# Mutating a nanobody against a Bacillaceae general stress protein

The target was a general stress protein from Bacillaceae, or possibly one domain of it.

Target sequence: MKQIHSIEEFNSILEEKSPAFLLKHSTTCPVSQAAYEEYESFTSSNSSVPAYFLTVQDARPVSNHVAEEYHIKHESPQAILFLNKDVVWHASHWKITEDSLAKAVSENS

Starting nanobody (VHH), numbered sequentially along the chain: QLQLVESGGGLVQAGGSMRLSCAASRNSDIDPWGWHRQAPGKQRELVAKISRRRIFYADSVKGRFTISRDNTKNTVYLQMNSLKVEDTAVYYCAALESRTLEEYWGQGTQVTVSS

Computed backbone of the complex, before any changes:
């Protein structure tokens, strides 16, 4: 999975990739660390959906842009699945698991 | 409604051990289970999480606490060893019903560690 840092990177991903995952990660939070481990494990063994992440500490403008543009309450950790430039699924906090990510792909692809 | 019933809390001396249990009121496909805690004046924090493929521990408890589950009893456990005064908190069990994605929480059980 690849870290992004700017709105321009985010927009390019949505123009070029469908479907795609984004994780909003907070580096100081145990809930977010647990989610990051689930996300990394799932995406490393499932390459059919390109996976990206941002850290809220590094890329708050990107995090805010996603919340505002797609009308999703900001949370961290938050995993979001995009399909054809639209949000088709999201989950937050301890609900982010390998199984919930897999289910998101199977139900929305 | 799925209900979570916590048990096993109480008073314990520092260095001691305690085991918490949390049982779901009906047979349900739960993934994940979690234990959270809230100390006085602090925000609730994740302590341990068990999903089908992974176990997570917060750094503050790693090596001292063990989460486990018994699916035949619809129960999750938290074994707490080498307890410290800093572990004093209300401990909450949490469960996500995997089919509906509905979140359930117990009412909490007090754990008090005295020096």
């Amino acid at each position: 999975m690849k870290q992004i840092h700017s709105i321009e990177e985010f927009n390019s991903i949505l123009e070029e990739k469908s479907p795609a995952f984004l994780l909003k990660h907070s580096t100081t939070c145990p809930v977010s660390q647990a989610a990051y481990e689930e996300y990394e494990s799932f995406t490393s063994s499932n390459s059919s959906v390109p996976a990206y992440f941002l850290t809220v500490q590094d890329a708050r403008p990107v995090s805010n842009h996603v919340a505002e543009e797609y009308h999703i309450k900001h949370e961290s950790p938050q995993a979001i699945l995009f399909l054809n430039k639209d949000v088709v699924w999201h989950a937050s906090h301890w609900k982010i698991t390998e199984d919930s990510l897999a289910k998101a792909v199977s139900e929305n692809s | 409604q799925l209900q979570l019933v916590e048990s096993g809390g109480g008073l314990v001396q520092a260095g001691g051990s305690m085991r918490l249990s949390c049982a779901a009121s009906r047979n349900s496909d739960i993934d994940p289970w979690g234990w959270h805690r809230q100390a006085p004046g602090k925000q609730r924090e994740l302590v341990a999480k068990i999903s089908r493929r992974r176990i997570f521990y917060a750094d503050s408890v790693k090596g001292r606490f063990t989460i486990s589950r018994d699916n035949t009893k619809n129960t999750v456990y938290l074994q707490m060893n080498s307890l410290k005064v800093e572990d004093t908190a209300v401990y909450y069990c949490a469960a996500l019903e995997s089919r509906t994605l509905e979140e359930y929480w117990g009412q909490g059980t007090q754990v008090t560690v005295s020096s």

All structures here were predicted, and every verdict on binding was computed from them rather than measured.

## Step 1: A to L at position 95

In this model, A to L at position 95 appeared to leave the binder no better or worse at binding the target. This CDR3 residue only grazed target W94 as either alanine or leucine, so the extra hydrophobic bulk seemed to find no new surface to cover. The starting sequence remained the working design.

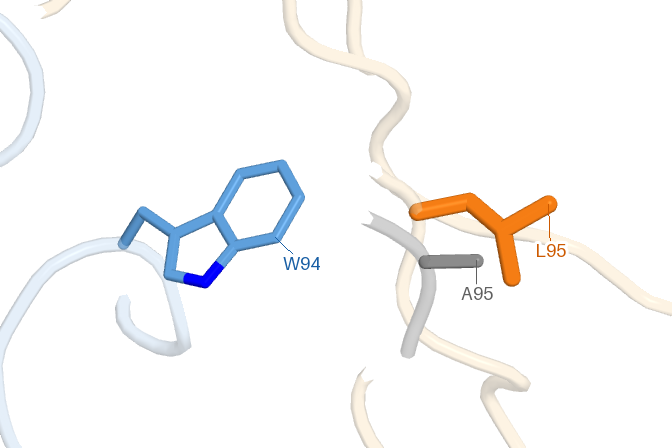
A to L at position 95 near target W94, with the old side chain gray, the new one orange and the target's residues blue. Dashes in these pictures mark polar contacts in a single prediction; the text goes by what most predictions agree on, which may be fewer bonds.

## Step 2: R to Y at position 54

Binding was evaluated for R to Y at position 54, which was predicted neither to help nor to hurt. In CDR2, R54 had rested against target E37, E38, S41 and E98. Tyrosine lost E98 but kept the others and donated a hydrogen bond to E37, which may have made up for removing a positive charge beside this acidic patch. The mutation was not kept.

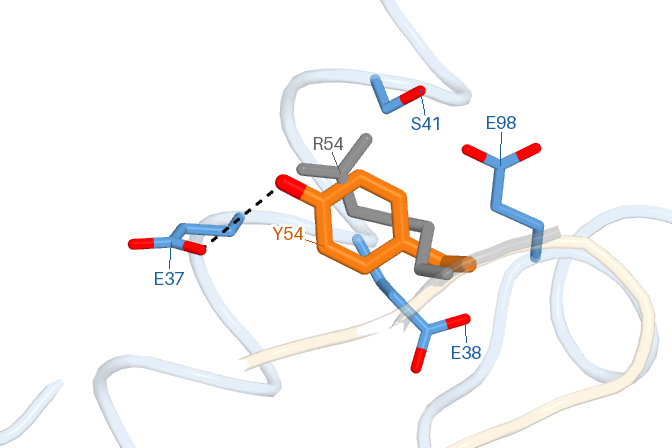
R to Y at position 54, with target E37, E38, S41 and E98.

## Step 3: L to R at position 96

When L to R at position 96 was introduced, the predicted complex was far weaker. L96, in CDR3, had lain against target W94 and K95, and the variant could not be placed reliably on the target. Arginine probably spoiled a hydrophobic fit while bringing a positive charge close to that lysine. Leucine stayed.

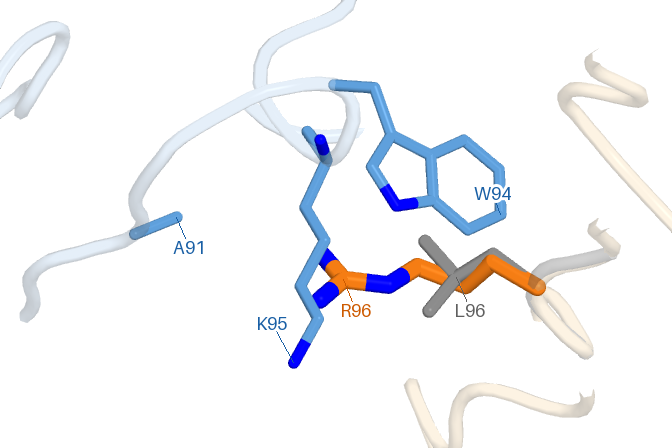
L to R at position 96, overlaid on the working design's pose, with target A91, W94 and K95.

## Step 4: R to E at position 54

In this model, R to E at position 54 appeared to leave the binder worse at binding the target. Glutamate still touched target E38, but it lost S41 and sat close to the like charges of E37 and E98. Binder R53 also lost its salt bridge to target D99. Since neutral tyrosine had been tolerated, repulsion was a likelier cause than the absence of arginine. The mutation was dropped.

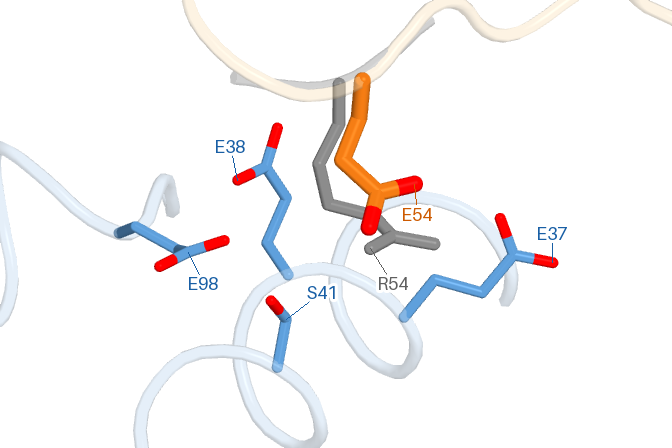
R to E at position 54, with target E37, E38, S41 and E98.

## Step 5: L to E at position 96

Binding was evaluated for L to E at position 96, which was predicted to hurt it badly. No dependable binding arrangement emerged, although glutamate might in principle have paired with target K95. With both charges faring poorly, the leucine's value seemed to lie in its nonpolar fit against target W94 and K95. The working design kept L96.

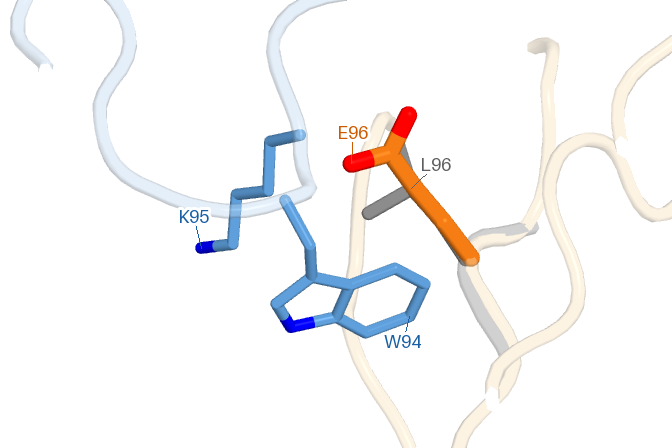
L to E at position 96, overlaid on the working design's pose, with target W94 and K95.

## Step 6: D to N at position 31 and L to W at position 96

When D to N at position 31 and L to W at position 96 were introduced, the modelled complex was far weaker, and its geometry was uncertain. Asparagine removed a CDR1 charge that had sat near target D99, while tryptophan put a large ring where leucine had met target W94 and K95. Crowding at position 96 was plausible, but neither mutation was tried alone. Both were discarded.

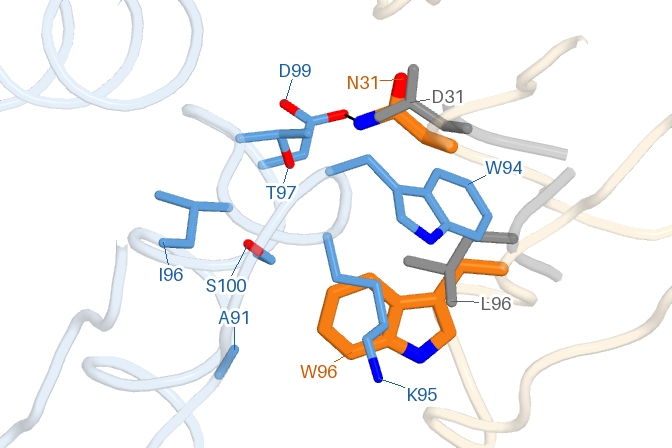
D to N at position 31 and L to W at position 96, with target residues including W94, K95, T97 and D99.

## Step 7: P to T at position 32 and E to R at position 103

In this model, P to T at position 32 with E to R at position 103 appeared to leave the binder much worse at binding the target. P32 in CDR1 had touched target W94 and T97. E103 in CDR3 had lain against target W94 and K95, forming a salt bridge with the lysine. The variant had no trustworthy placement. Reversing the charge beside target K95 was a likely cause, though the threonine could have contributed. Neither was kept.

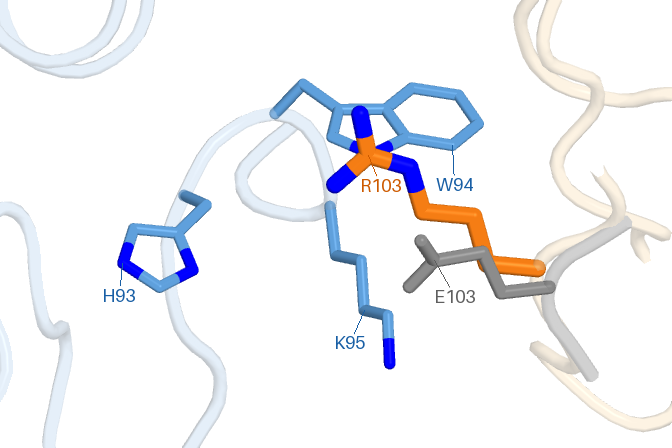
E to R at position 103, overlaid on the working design's pose, with target H93, W94 and K95.

## Step 8: R to I at position 54

Binding was evaluated for R to I at position 54, which neither helped nor hurt in the prediction. Of the arginine's target partners, isoleucine reached only E38, and binder R53 lost its salt bridge to target D99. That bridge had also vanished in step 4, so its harmless loss here supported repulsion as the glutamate's problem. R54 stayed.

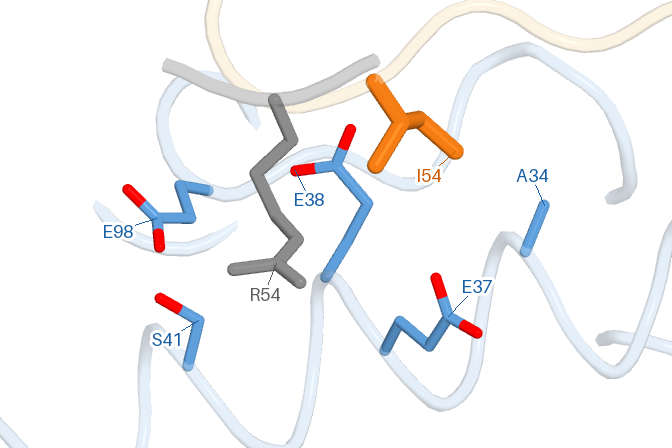
R to I at position 54, with target A34, E37, E38, S41 and E98.

## Step 9: F to L at position 56

When F to L at position 56 was introduced, the computed complex was much weaker. This CDR2 phenylalanine had covered a helical stretch of the target at P30, Q33, A34 and E37. With leucine, the binder's position could not be established. Hydrophobicity alone seemed insufficient, perhaps because this surface needed the reach and flat face of a ring. F56 was retained.

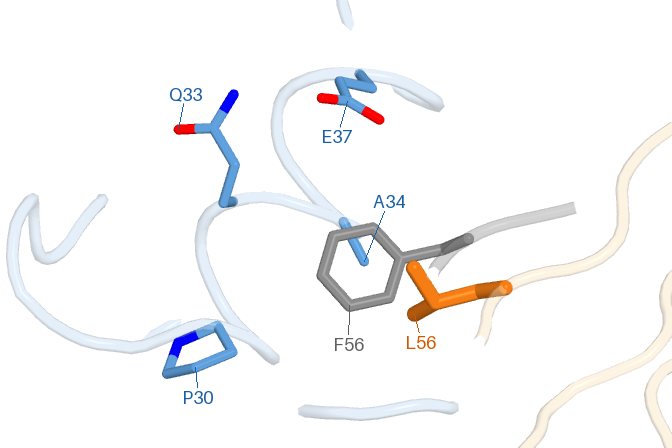
F to L at position 56, with target P30, Q33, A34 and E37.

## Step 10: K to V at position 49

In this model, K to V at position 49 appeared to leave the binder far worse at binding the target. K49, in CDR2, had formed a salt bridge with target E38, hydrogen-bonded to the backbone of target W94 and I96, and leaned on W94. Short, nonpolar valine could supply neither the charge nor those hydrogen bonds, which probably explained why no convincing complex emerged. Lysine stayed.

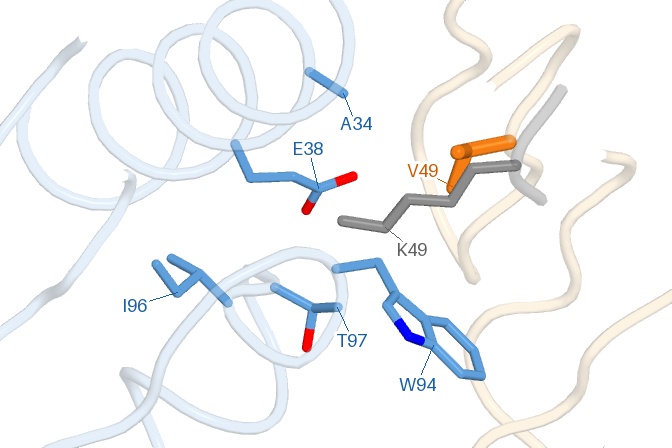
K to V at position 49, with target A34, E38, W94, I96 and T97.

## Step 11: E to K at position 103

Binding was evaluated for E to K at position 103, which was predicted to hurt it severely. The variant could not be positioned with confidence. Lysine presumably turned the glutamate's attraction to target K95 into repulsion. This echoed step 7, now without a second mutation, and the change was rejected.

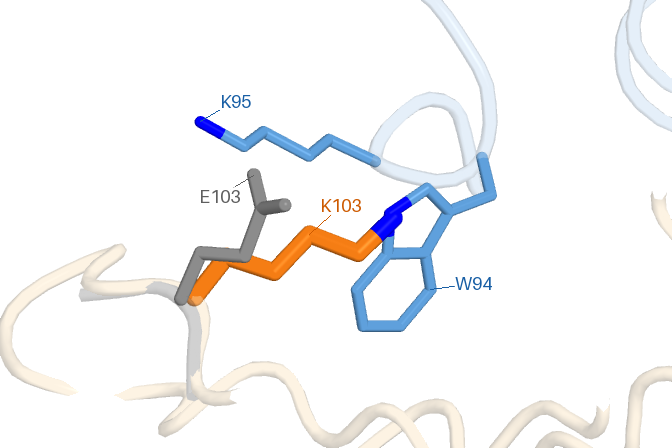
E to K at position 103, overlaid on the working design's pose, with target W94 and K95.

## Step 12: E to D at position 103

When E to D at position 103 was introduced, the predicted complex was tighter. Aspartate kept the negative charge and still lay against target W94 and K95, although the salt bridge to K95 was absent from this structure. The shorter side chain may have fitted more easily, but the contacts did not explain the gain. D103 entered the working design.

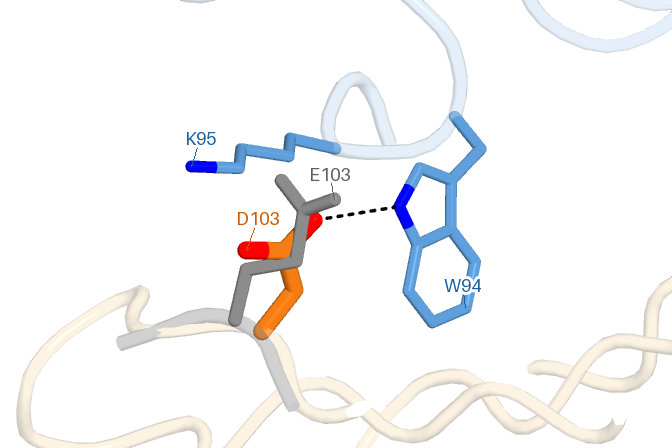
E to D at position 103, with target W94 and K95.

## Step 13: K to P at position 49 and R to G at position 54

In this model, K to P at position 49 with R to G at position 54 appeared to leave the binder far worse at binding, with no reliable placement. The pair removed the lysine's links to target E38 and the backbone of W94 and I96, along with a salt bridge that R54 now made to target E37. Proline and glycine could also have disturbed the shape of CDR2. Step 10 suggested that losing K49 might have been enough. Neither mutation was carried forward.

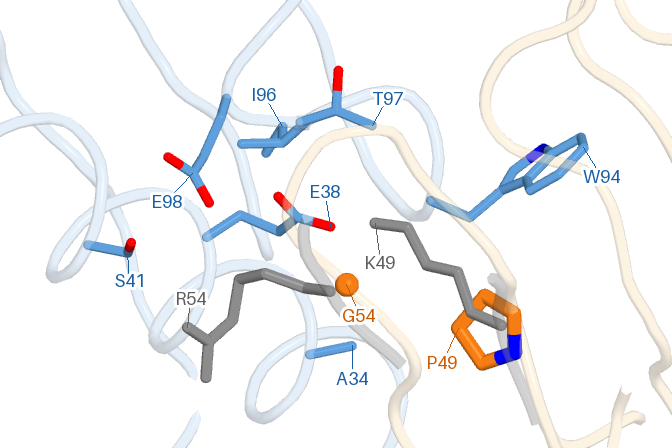
K to P at position 49 and R to G at position 54, overlaid on the working design's pose, with target residues including E38, S41, W94 and I96.

## Step 14: R to I at position 54

Binding was evaluated for R to I at position 54, now alongside D103, and it was again predicted neither to help nor to hurt. Isoleucine gave up the salt bridge to target E37 but touched E37, E38, S41 and E98, while binder S98 gained a hydrogen bond to target D99. These changes may have roughly cancelled. The working design kept R54.

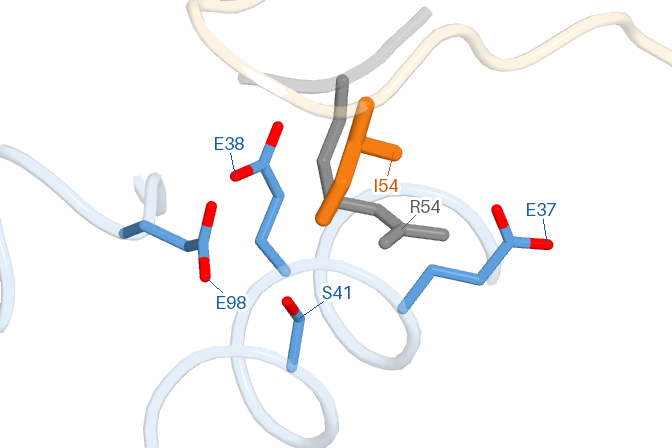
R to I at position 54, with target E37, E38, S41 and E98.

## Step 15: P to A at position 32 and R to S at position 99

When P to A at position 32 and R to S at position 99 were introduced, the modelled complex was tighter. Alanine only brushed target W94 and T97, where proline had sat firmly, and CDR3 position 99 scarcely reached target K103 before or after.

The new contacts lay elsewhere. Binder D31 settled against target T97 and hydrogen-bonded to it, and binder K49 regained its packing against target W94, although binder R53 stopped packing against target E98. Removing proline may have let CDR1 adjust, and removing arginine may have eased repulsion near target K103, but the effects could not be separated. Both mutations joined the working design.

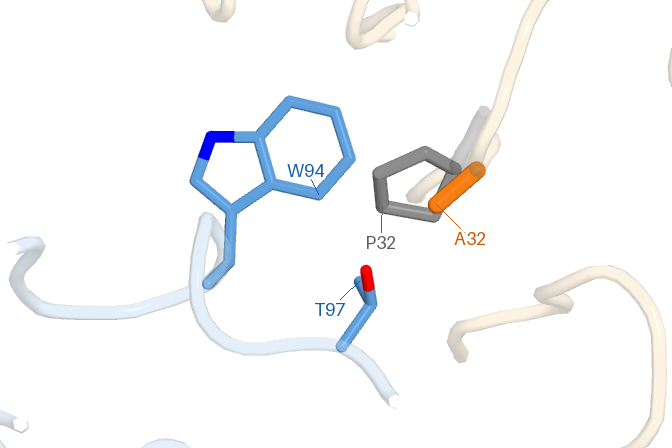
P to A at position 32, with target W94 and T97.

## Step 16: F to W at position 56

In this model, F to W at position 56 appeared to leave the binder worse at binding the target. In the working design, phenylalanine now lay against target P30, Q33 and A34. Tryptophan kept P30 and A34 but lost Q33, and binder K49 no longer packed against target W94. Taken with the leucine result, this suggested a site matched to phenylalanine in both size and shape. F56 stayed.

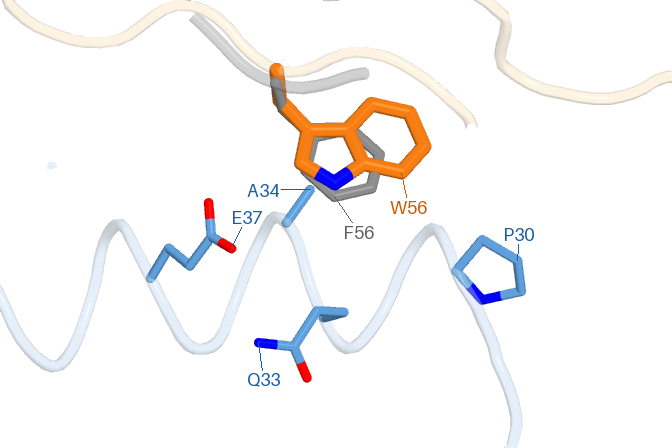
F to W at position 56, with target P30, Q33, A34 and E37.

## Step 17: W to M at position 33

Binding was evaluated for W to M at position 33, which was predicted to help. This CDR1 residue made only glancing contact with target W94 in either form. Elsewhere, binder F56 regained target E37 and binder A58 reached target P30. A salt bridge from binder D103 to target K95, which had reappeared in the working design, was lost. The slimmer, more flexible methionine may have acted indirectly, letting CDR2 settle against the target helix. M33 was carried forward.

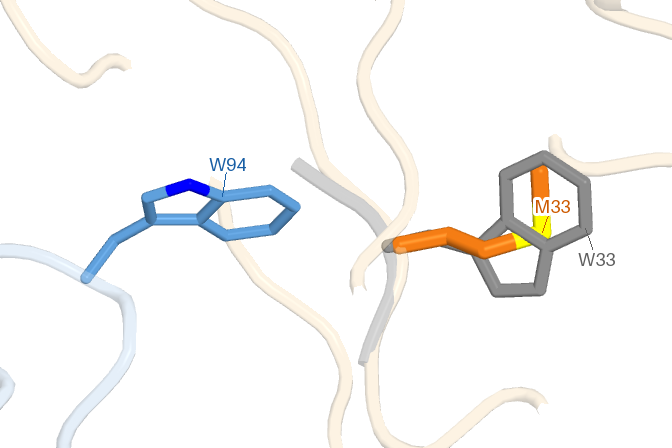
W to M at position 33, with target W94.

## Step 18: D to Y at position 31

When D to Y at position 31 was introduced, the predicted complex was weaker. Tyrosine removed the like charge near target D99 and lay against D99 and S100, but gave up the hydrogen bond and packing with target T97. Binder A32 moved into firmer contact with target W94, while binder A58 lost target P30. The link to T97 seemed worth more than the relief from repulsion, and D31 stayed.

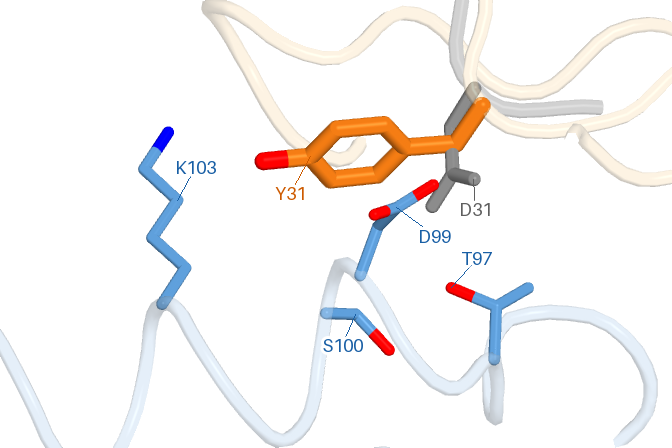
D to Y at position 31, with target T97, D99, S100 and K103.

## Step 19: D to Y at position 31 and R to I at position 54

In this model, D to Y at position 31 with R to I at position 54 appeared to leave the binder far worse at binding the target. Tyrosine again traded target T97 for D99 and S100, and binder A58 again lost target P30. Isoleucine kept target E38, S41 and E98 but lost E37, salt bridge included. Isoleucine had been tolerated in earlier designs, so that bridge may have mattered more once the hold on T97 was gone. Neither mutation was kept.

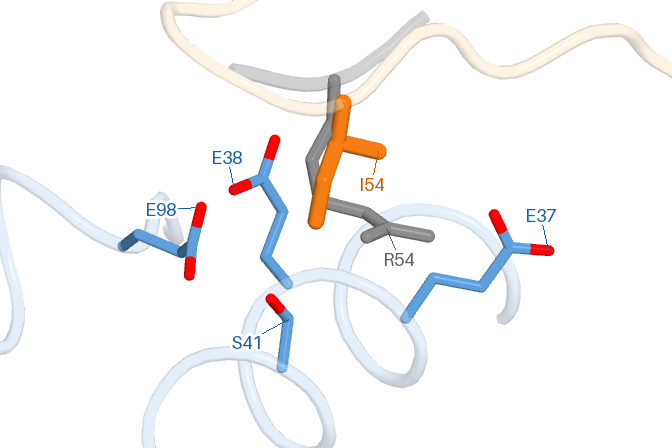
R to I at position 54, with target E37, E38, S41 and E98.

## The final design

The best design was the working design from step 17, predicted to bind far better than the start. It carried P to A at position 32, W to M at position 33, R to S at position 99 and E to D at position 103.

Final sequence: QLQLVESGGGLVQAGGSMRLSCAASRNSDIDAMGWHRQAPGKQRELVAKISRRRIFYADSVKGRFTISRDNTKNTVYLQMNSLKVEDTAVYYCAALESSTLEDYWGQGTQVTVSS

Its interface was modelled with confidence. Binder D103 hydrogen-bonded to target W94, and binder L101 lay against target W89 and S100 while making a backbone hydrogen bond to K95.

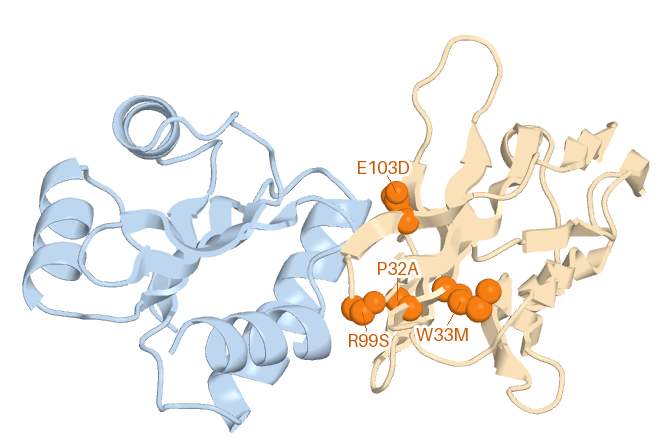
The whole final complex, with the target pale blue, the binder pale orange and the side chains that differ from the start as orange spheres.

## What this target wanted from a binder

The predictions favored a binder that surrounded target W94, using H36, K49, A94, L96 and D103. At position 49 they favored lysine, able to reach both target E38 and the loop backbone. Position 96 did best with nonpolar leucine, and position 103 with an acid, aspartate above glutamate. Against the target helix, position 56 did best with phenylalanine.

Around that core, aspartate at binder position 31, hydrogen-bonded to target T97, was preferred to tyrosine. Binder S51 and R52 met target E38 and D99, though neither was varied. Position 54 faced acidic residues and accepted arginine, or tyrosine or isoleucine as single mutations. Every retained mutation made a side chain smaller, and those at positions 32, 33 and 99 ended up hardly touching the target, suggesting room for indirect gains beside the main contacts.

The predictions argued against replacing K49, putting either charge at position 96, placing a positive charge at 103 or a negative one at 54, and making F56 smaller or larger.